# Reshaping a minibinder along the edge of a stress response protein

A proline sits near the start of a helix, presenting its ring beside a pair of arginines and close to an exposed strand edge. This site belongs to an Asp23/Gls24 family envelope stress response protein from an unclassified Arthrobacter, and the sequence shown may be one domain of it.

Target sequence: MSKDQLALRVEEIITGVEGVAGLYPARSAILAGIARTLGADETLVDVDVSGSRLAVRARIAALTDTAAPRLVREVAAAIRAGLAREPDTSSLQVTVEITVCGFADTQFS

Starting 63-residue minibinder: QDLEEAIKLAERLYKELKEEIEKIPDDDNIIFKFEFRTKNGKLYKFYFIFHGGNLKVYIQIIV

Modelled complex:
Amino acid sequence: MSKDQLALRVEEIITGVEGVAGLYPARSAILAGIARTLGADETLVDVDVSGSRLAVRARIAALTDTAAPRLVREVAAAIRAGLAREPDTSSLQVTVEITVCGFADTQFS
Amino acid sequence: QDLEEAIKLAERLYKELKEEIEKIPDDDNIIFKFEFRTKNGKLYKFYFIFHGGNLKVYIQIIV
């Protein structure tokens, strides 16, 4: 599974968690622009694989009235559960970094 | 002031996080980040790092 395919899979997992309003780009504007210039799909989640380690970075907006720390725990748990089901990632040491950078009244479109 | 606002928020987030960390397996590594902009426009980032069953707190000021 490619890094971009894994990032898209993680996007699906995150947006399926109750209380997530949406995602903001986790990659820097420079890296996102390089990917766009090369014709690669822009992904919102940043995934880095180094040796046996997998680092996942995501920036989320929470729905209003959501307890942000609980949401982050639930998102991280969902990501870990999803990655544990995949043969390519089930043995990797996973670190999950979730930034809550906004609140929204409705889910992103 | 801005610092007092940020400290109050950090204490609230820490209290809430302590309730949640009991539910996290000790071998999970999770970085909780929260961005907060004060009334005067200062940006604070709170880093709560869960590693080895322990939670550590860091505060970063971004002007």

The binder's first helix lies across that proline, target P69, and reaches target R70 and R73. Its first strand pairs with the target's strand from V96 to V100 through backbone hydrogen bonds. All structures and binding outcomes here are computed, and none has been tested experimentally.

Each variant is built on the best design so far, the incumbent, and compared with it. Mutations are always in the binder; every residue cited from 59 upward is the target's.

## N to I at position 29, K to E at position 33

In the binder's first strand, N29 packs against target T95 and hydrogen-bonds to R80 and V96, while K33 forms a salt bridge with E97.

The pair is predicted to weaken binding greatly, and no reliable pose emerges. Glutamate would face a like charge at E97, a plausible cause, though the mutations are not separated.

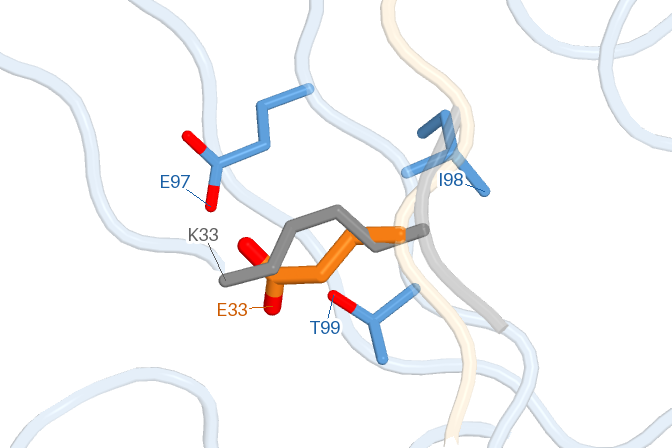
K to E at position 33 near target E97, I98 and T99, with the old side chain gray, the new one orange and target residues blue. In every panel, a dashed line is a polar contact in that particular model; the text counts only contacts that most of the models share.

## E to D at position 20, E to Q at position 35

Helix residue E20 forms salt bridges with target R70 and R73. Strand residue E35 forms one with R59 and rests against T99 and C101.

Predicted affinity decreases sharply, leaving no trustworthy pose. Aspartate shortens one side chain and glutamine neutralizes the other, so either could compromise an arginine pairing.

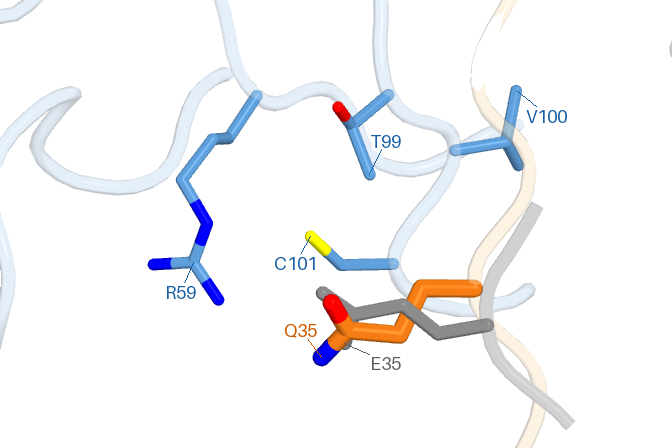
E to Q at position 35, with target R59, T99, V100 and C101.

## L to V at position 13, I to F at position 24, E to D at position 35

L13, in the helix, touches target P69, and I24, in the following loop, touches R73. E35 pairs with R59.

This variant is predicted to weaken binding severely, and its placement is uncertain. Aspartate retains the charge but may lack the reach, although either hydrophobic replacement could also be responsible.

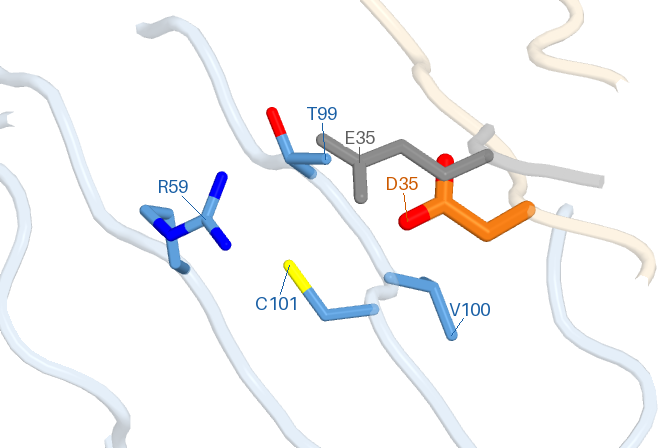
E to D at position 35, with target R59, T99, V100 and C101.

## I to A at position 24, N to I at position 29, E to Y at position 35

I24 leans on target R73, N29 contacts R80, T95 and V96, and E35 supplies the charge opposite R59.

A large decrease in predicted affinity follows, with no dependable pose. Tyrosine cannot form the R59 salt bridge, and alanine offers little packing surface; both may contribute.

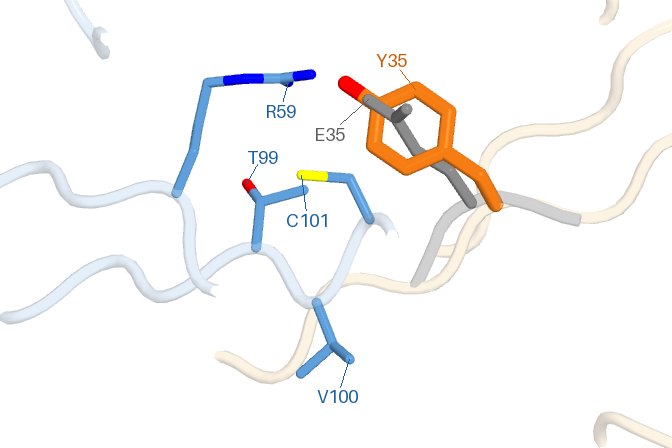
E to Y at position 35, with target R59, T99, V100 and C101.

## K to R at position 56, V to T at position 57

Both residues lie in the binder's third strand, and neither makes lasting contact with the target.

The pair is predicted to strengthen binding, and this variant becomes the incumbent. R56 and T57 also stay clear of the target, so contacts do not explain the gain. An effect on the binder's own fold is possible.

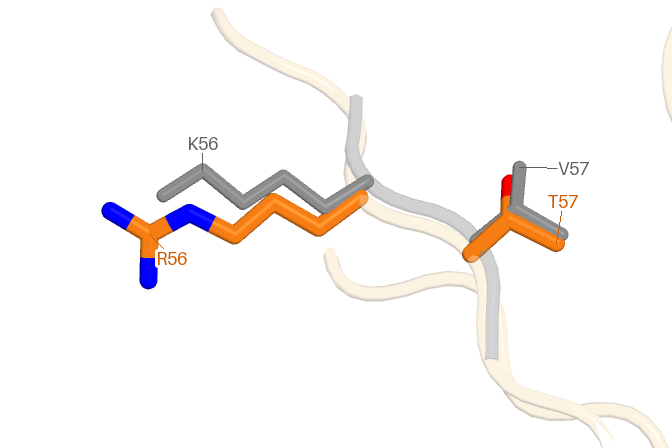
K to R at position 56 and V to T at position 57, with no target residue near enough to draw.

## E to K at position 16, F to M at position 32, E to K at position 35

Helix residue E16 packs against target P69, strand residue F32 against V72, and E35 pairs with R59.

Predicted affinity decreases steeply, and the complex has no credible pose. Lysine at 35 would confront R59 with a positive charge. Every replacement of E35 so far has fared badly, though always alongside other mutations.

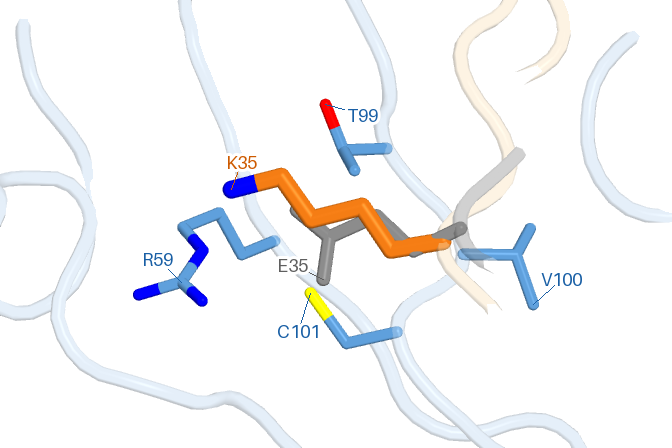
E to K at position 35, with target R59, T99, V100 and C101.

## N to I at position 29, K to E at position 33, with R56 and T57 present

This pair now enters the new incumbent, where N29 lies by target V96 and K33 by E97.

It is again predicted to weaken binding greatly, without a reliable pose. The third-strand mutations apparently do nothing to offset the suspected repulsion from E97.

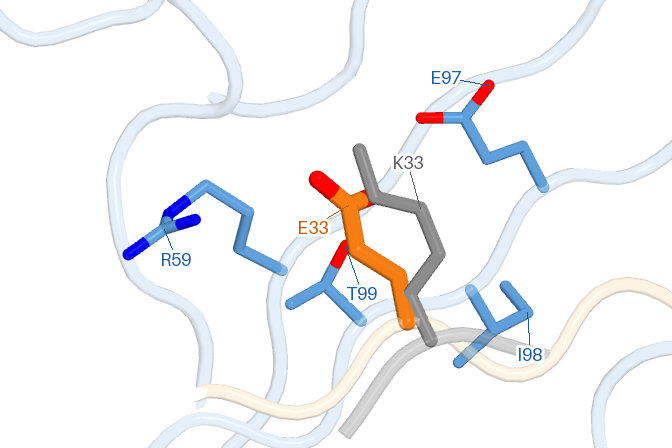
K to E at position 33, with target R59, E97, I98 and T99.

## K to Y at position 23, I to F at position 24

K23, at the helix's end, touches target R73 despite their like charges. I24 touches the same arginine.

The result is a large decrease in predicted affinity. Both aromatic rings pack on R73 and binder F32 gains contacts, but L13 and F34 lose P69, and I31 loses T95. The added bulk may disturb packing enough to outweigh any relief of repulsion.

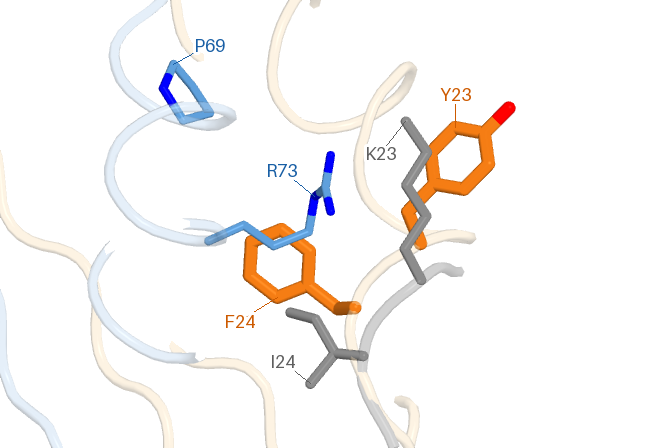
K to Y at position 23 and I to F at position 24, with target P69 and R73.

## K to Y at position 23, I to F at position 24, I to T at position 31

K23 and I24 flank target R73. Strand residue I31 packs on T95 and E97, with backbone bonds to V96 and I98.

Together the mutations are predicted to weaken binding, though less than the aromatic pair alone. Both rings touch R73, and F24 also reaches P69. T31 keeps the backbone bonds but loses T95. Binder D28 and N29 release R80 while D27 engages it, suggesting that the loop rearranges unfavorably.

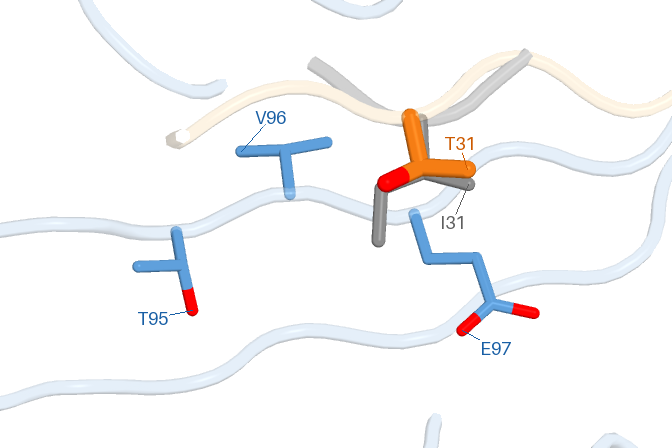
I to T at position 31, with target T95, V96 and E97.

## D to Y at position 28, K to H at position 33, F to L at position 34

Loop residue D28 pairs with target R80, and K33 with E97. F34 nestles among A68, P69, V72 and V100.

Predicted affinity decreases drastically, and no pose is convincing. Losing the salt bridges while shrinking a hydrophobic anchor probably removes too much at once.

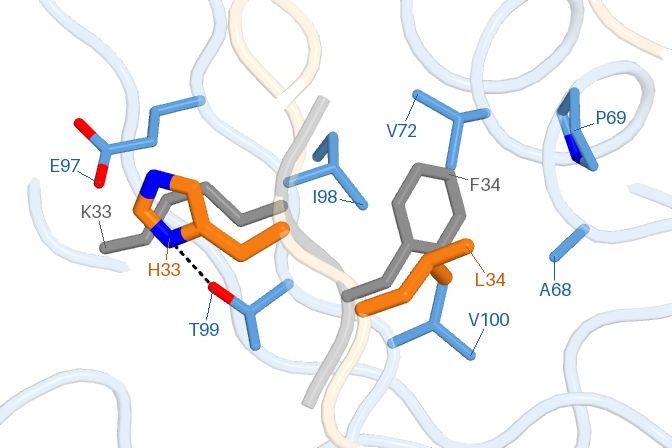
K to H at position 33 and F to L at position 34, with target A68, P69, V72 and E97 through V100.

## I to F at position 24, I to V at position 30, I to T at position 31

These isoleucines touch, respectively, target R73, A76, and T95 with E97.

The combination is predicted to weaken binding substantially. F24 and V30 keep their partners, but T31 loses T95 and binder F34 loses V72, while E16 gains A67. Looser packing along the strand may be the cost.

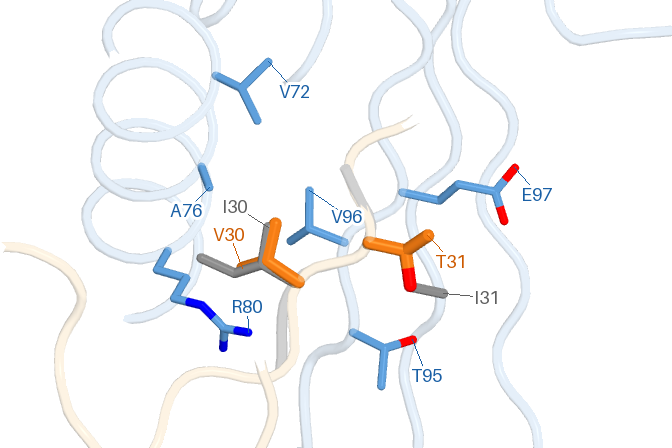
I to T at position 31 and I to V at position 30, with target V72, A76, R80 and T95 through E97.

## K to Y at position 23, K to E at position 33

K23 sits against the like charge of target R73, whereas K33 complements E97.

Predicted affinity decreases heavily, with no secure pose. In the incumbent's arrangement, glutamate would again meet E97, though the tyrosine may share the blame.

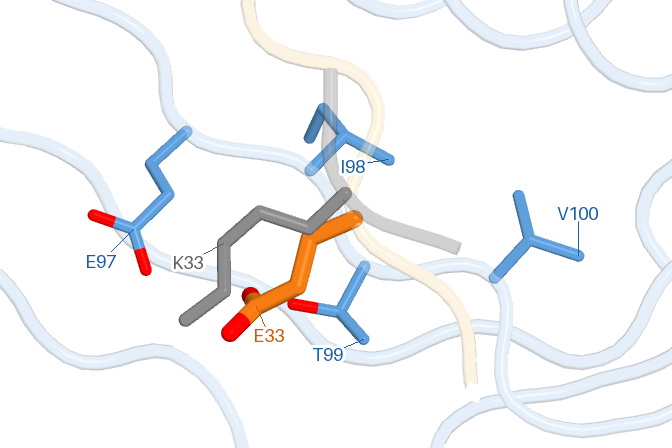
K to E at position 33, with target E97, I98, T99 and V100.

## I to T at position 31, Y to K at position 44

I31 covers target T95 and E97. Y44, in the second strand, has no persistent target contact.

This variant is predicted to weaken binding. T31 retains its backbone bonds but gives up T95, and K44 stays off the interface, although binder F36 gains target F103. Reduced packing or an effect on the fold could explain the loss.

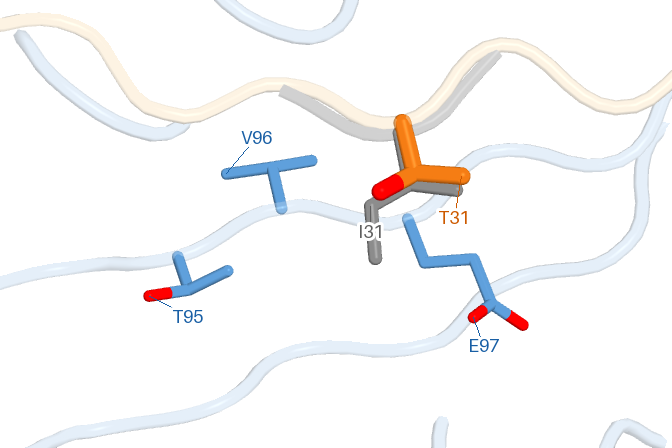
I to T at position 31, with target T95, V96 and E97.

## K to E at position 33, F to I at position 34, K to D at position 39

K33 pairs with target E97, F34 packs among A68, P69, V72 and V100, and loop residue K39 has no regular partner.

Predicted affinity increases, making this the incumbent. The pose shifts, with the strand pairing sliding by two residues. E33 takes over the former role of E35, forming a salt bridge with R59, packing on T99 and C101 and bonding to the V100 backbone. Neither I34 nor D39 holds a steady contact.

Binder L9 gains target F103, and R12 bonds to the backbones of T64 and T66, while L13, I24 and D28 lose packing. Glutamate at 33 probably works here because it now faces an arginine. Removing the phenylalanine anchor may permit the slide, but no variant isolates that mutation.

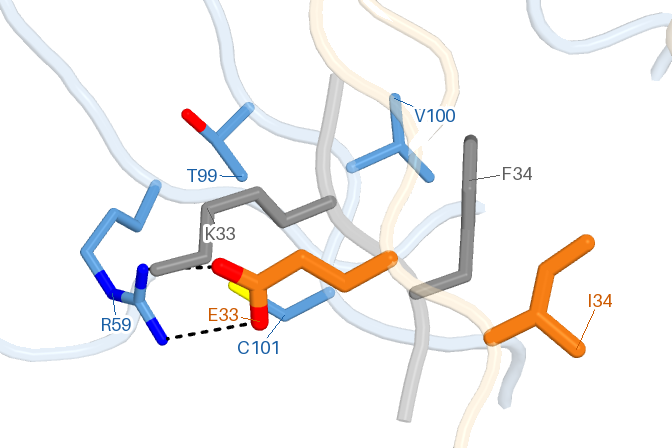
K to E at position 33 and F to I at position 34, superimposed near target R59, T99, V100 and C101.

## L to V at position 13, I to T at position 31

L13 now only grazes target A68, P69 and F103. I31 packs on E97 and T99, with backbone bonds to I98 and V100.

Binding is predicted to weaken considerably. V13 brushes P69 and F103, and T31 keeps its backbone bonds but loses E97. Binder R12, D27 and D28 also lose contacts, though E16 gains one. The smaller side chains may seat the binder less snugly.

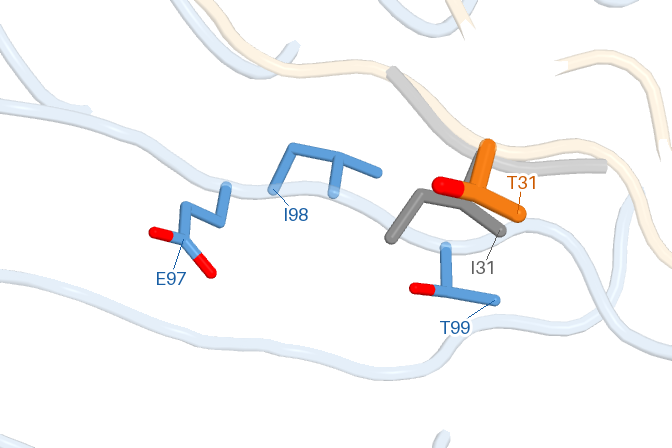
I to T at position 31, with target E97, I98 and T99.

## I to F at position 24, I to V at position 30

In the shifted pose, I24 has no steady partner, and I30 rests on target V72.

Predicted affinity is essentially unchanged, so the incumbent stays. F24 reaches V72 and R73, V30 keeps V72, and binder N29 loses a hydrogen bond to E97. Extra contact evidently need not bring a net gain.

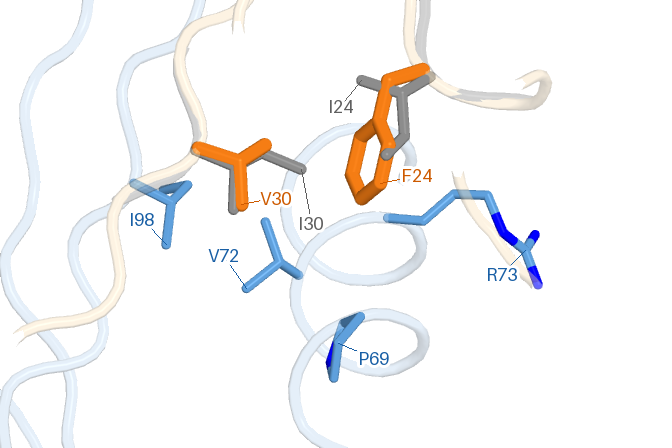
I to V at position 30 and I to F at position 24, with target P69, V72, R73 and I98.

## P to W at position 25, E to M at position 33

Loop residue P25 just brushes target R80, while E33 holds the salt bridge with R59.

The pair is predicted to weaken binding greatly, and the pose becomes unreliable. Methionine removes the charge opposite R59, echoing the earlier replacements of E35, but tryptophan could also distort the loop.

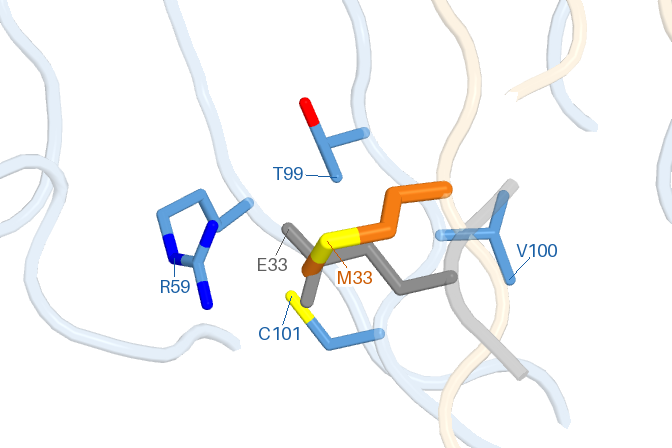
E to M at position 33, with target R59, T99, V100 and C101.

## N to I at position 29, I to V at position 30

N29 now pairs with the backbones of target V96 and I98, and both packs on and hydrogen-bonds to E97. I30 touches V72.

Predicted affinity increases, and both mutations enter the incumbent. I29 keeps the backbone bonds and E97 packing without the extra hydrogen bond, and V30 retains V72. Position 29 occupies the place I31 originally held, so a branched, strand-favoring residue plausibly suits it better than before the shift. The gain belongs to the pair.

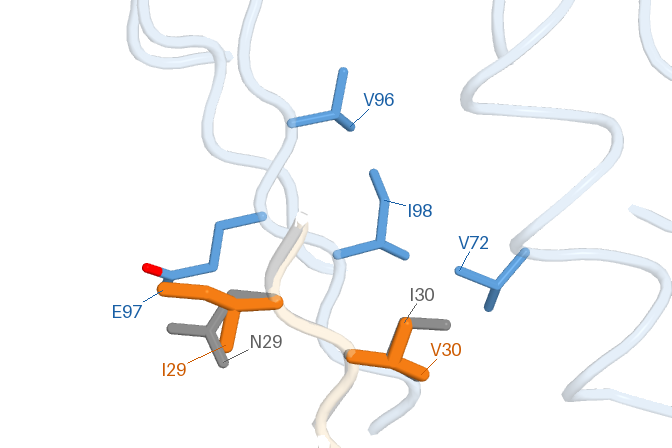
N to I at position 29 and I to V at position 30, with target V72, V96, E97 and I98.

## K to Y at position 23, I to T at position 31

K23 still touches target R73, and I31 lies over E97 and T99.

Predicted affinity decreases sharply, with no reliable pose to inspect. Thinner strand packing or crowding near R73 could be responsible. Each mutation has appeared only in losing variants, but never alone.

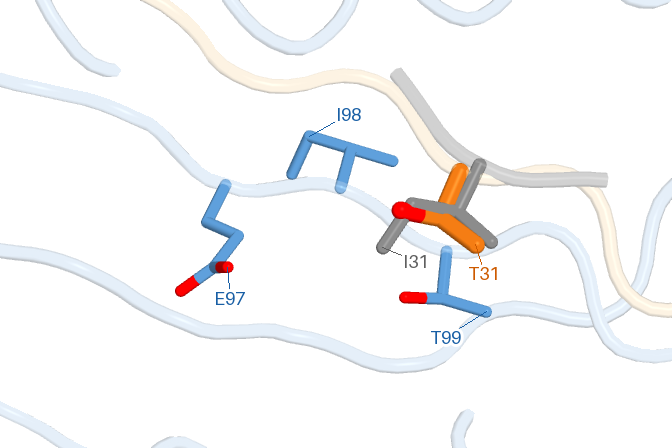
I to T at position 31, with target E97, I98 and T99.

## The final design and what the target favors

The best design is the variant that introduced I29 and V30, which also carries E33, I34, D39, R56 and T57. It has a confidently modelled interface and far higher predicted affinity than the start.

Final sequence: QDLEEAIKLAERLYKELKEEIEKIPDDDIVIFEIEFRTDNGKLYKFYFIFHGGNLRTYIQIIV

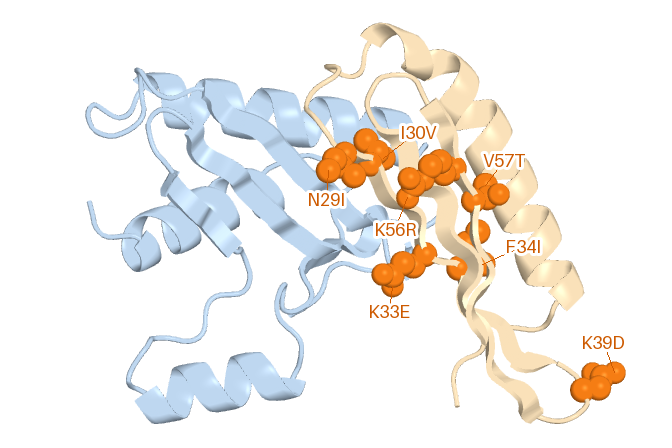
The final complex, with the target pale blue, the binder pale orange and side chains that differ from the start as orange spheres.

The predictions favor a binder strand paired with target V96, I98 and V100. Isoleucines at binder positions 29 and 31 cover E97 and T99, while hydrophobic V30 and F32 meet V72 and the patch formed by A68, P69 and V100. The binder's helix covers P69 with E16, L17 and E20, and reaches F103 with L9.

Acidic side chains suit the target's arginines: binder E20 for R73, D28 for R80 and, most consistently, a glutamate for R59, supplied from position 35 or 33 according to the strand alignment.

The predictions discourage removing that glutamate, placing an acid opposite E97, or introducing tyrosine at 23 or threonine at 31, although all this evidence comes from combined mutations. They favor choosing each side chain for the target residue it faces in the current pose.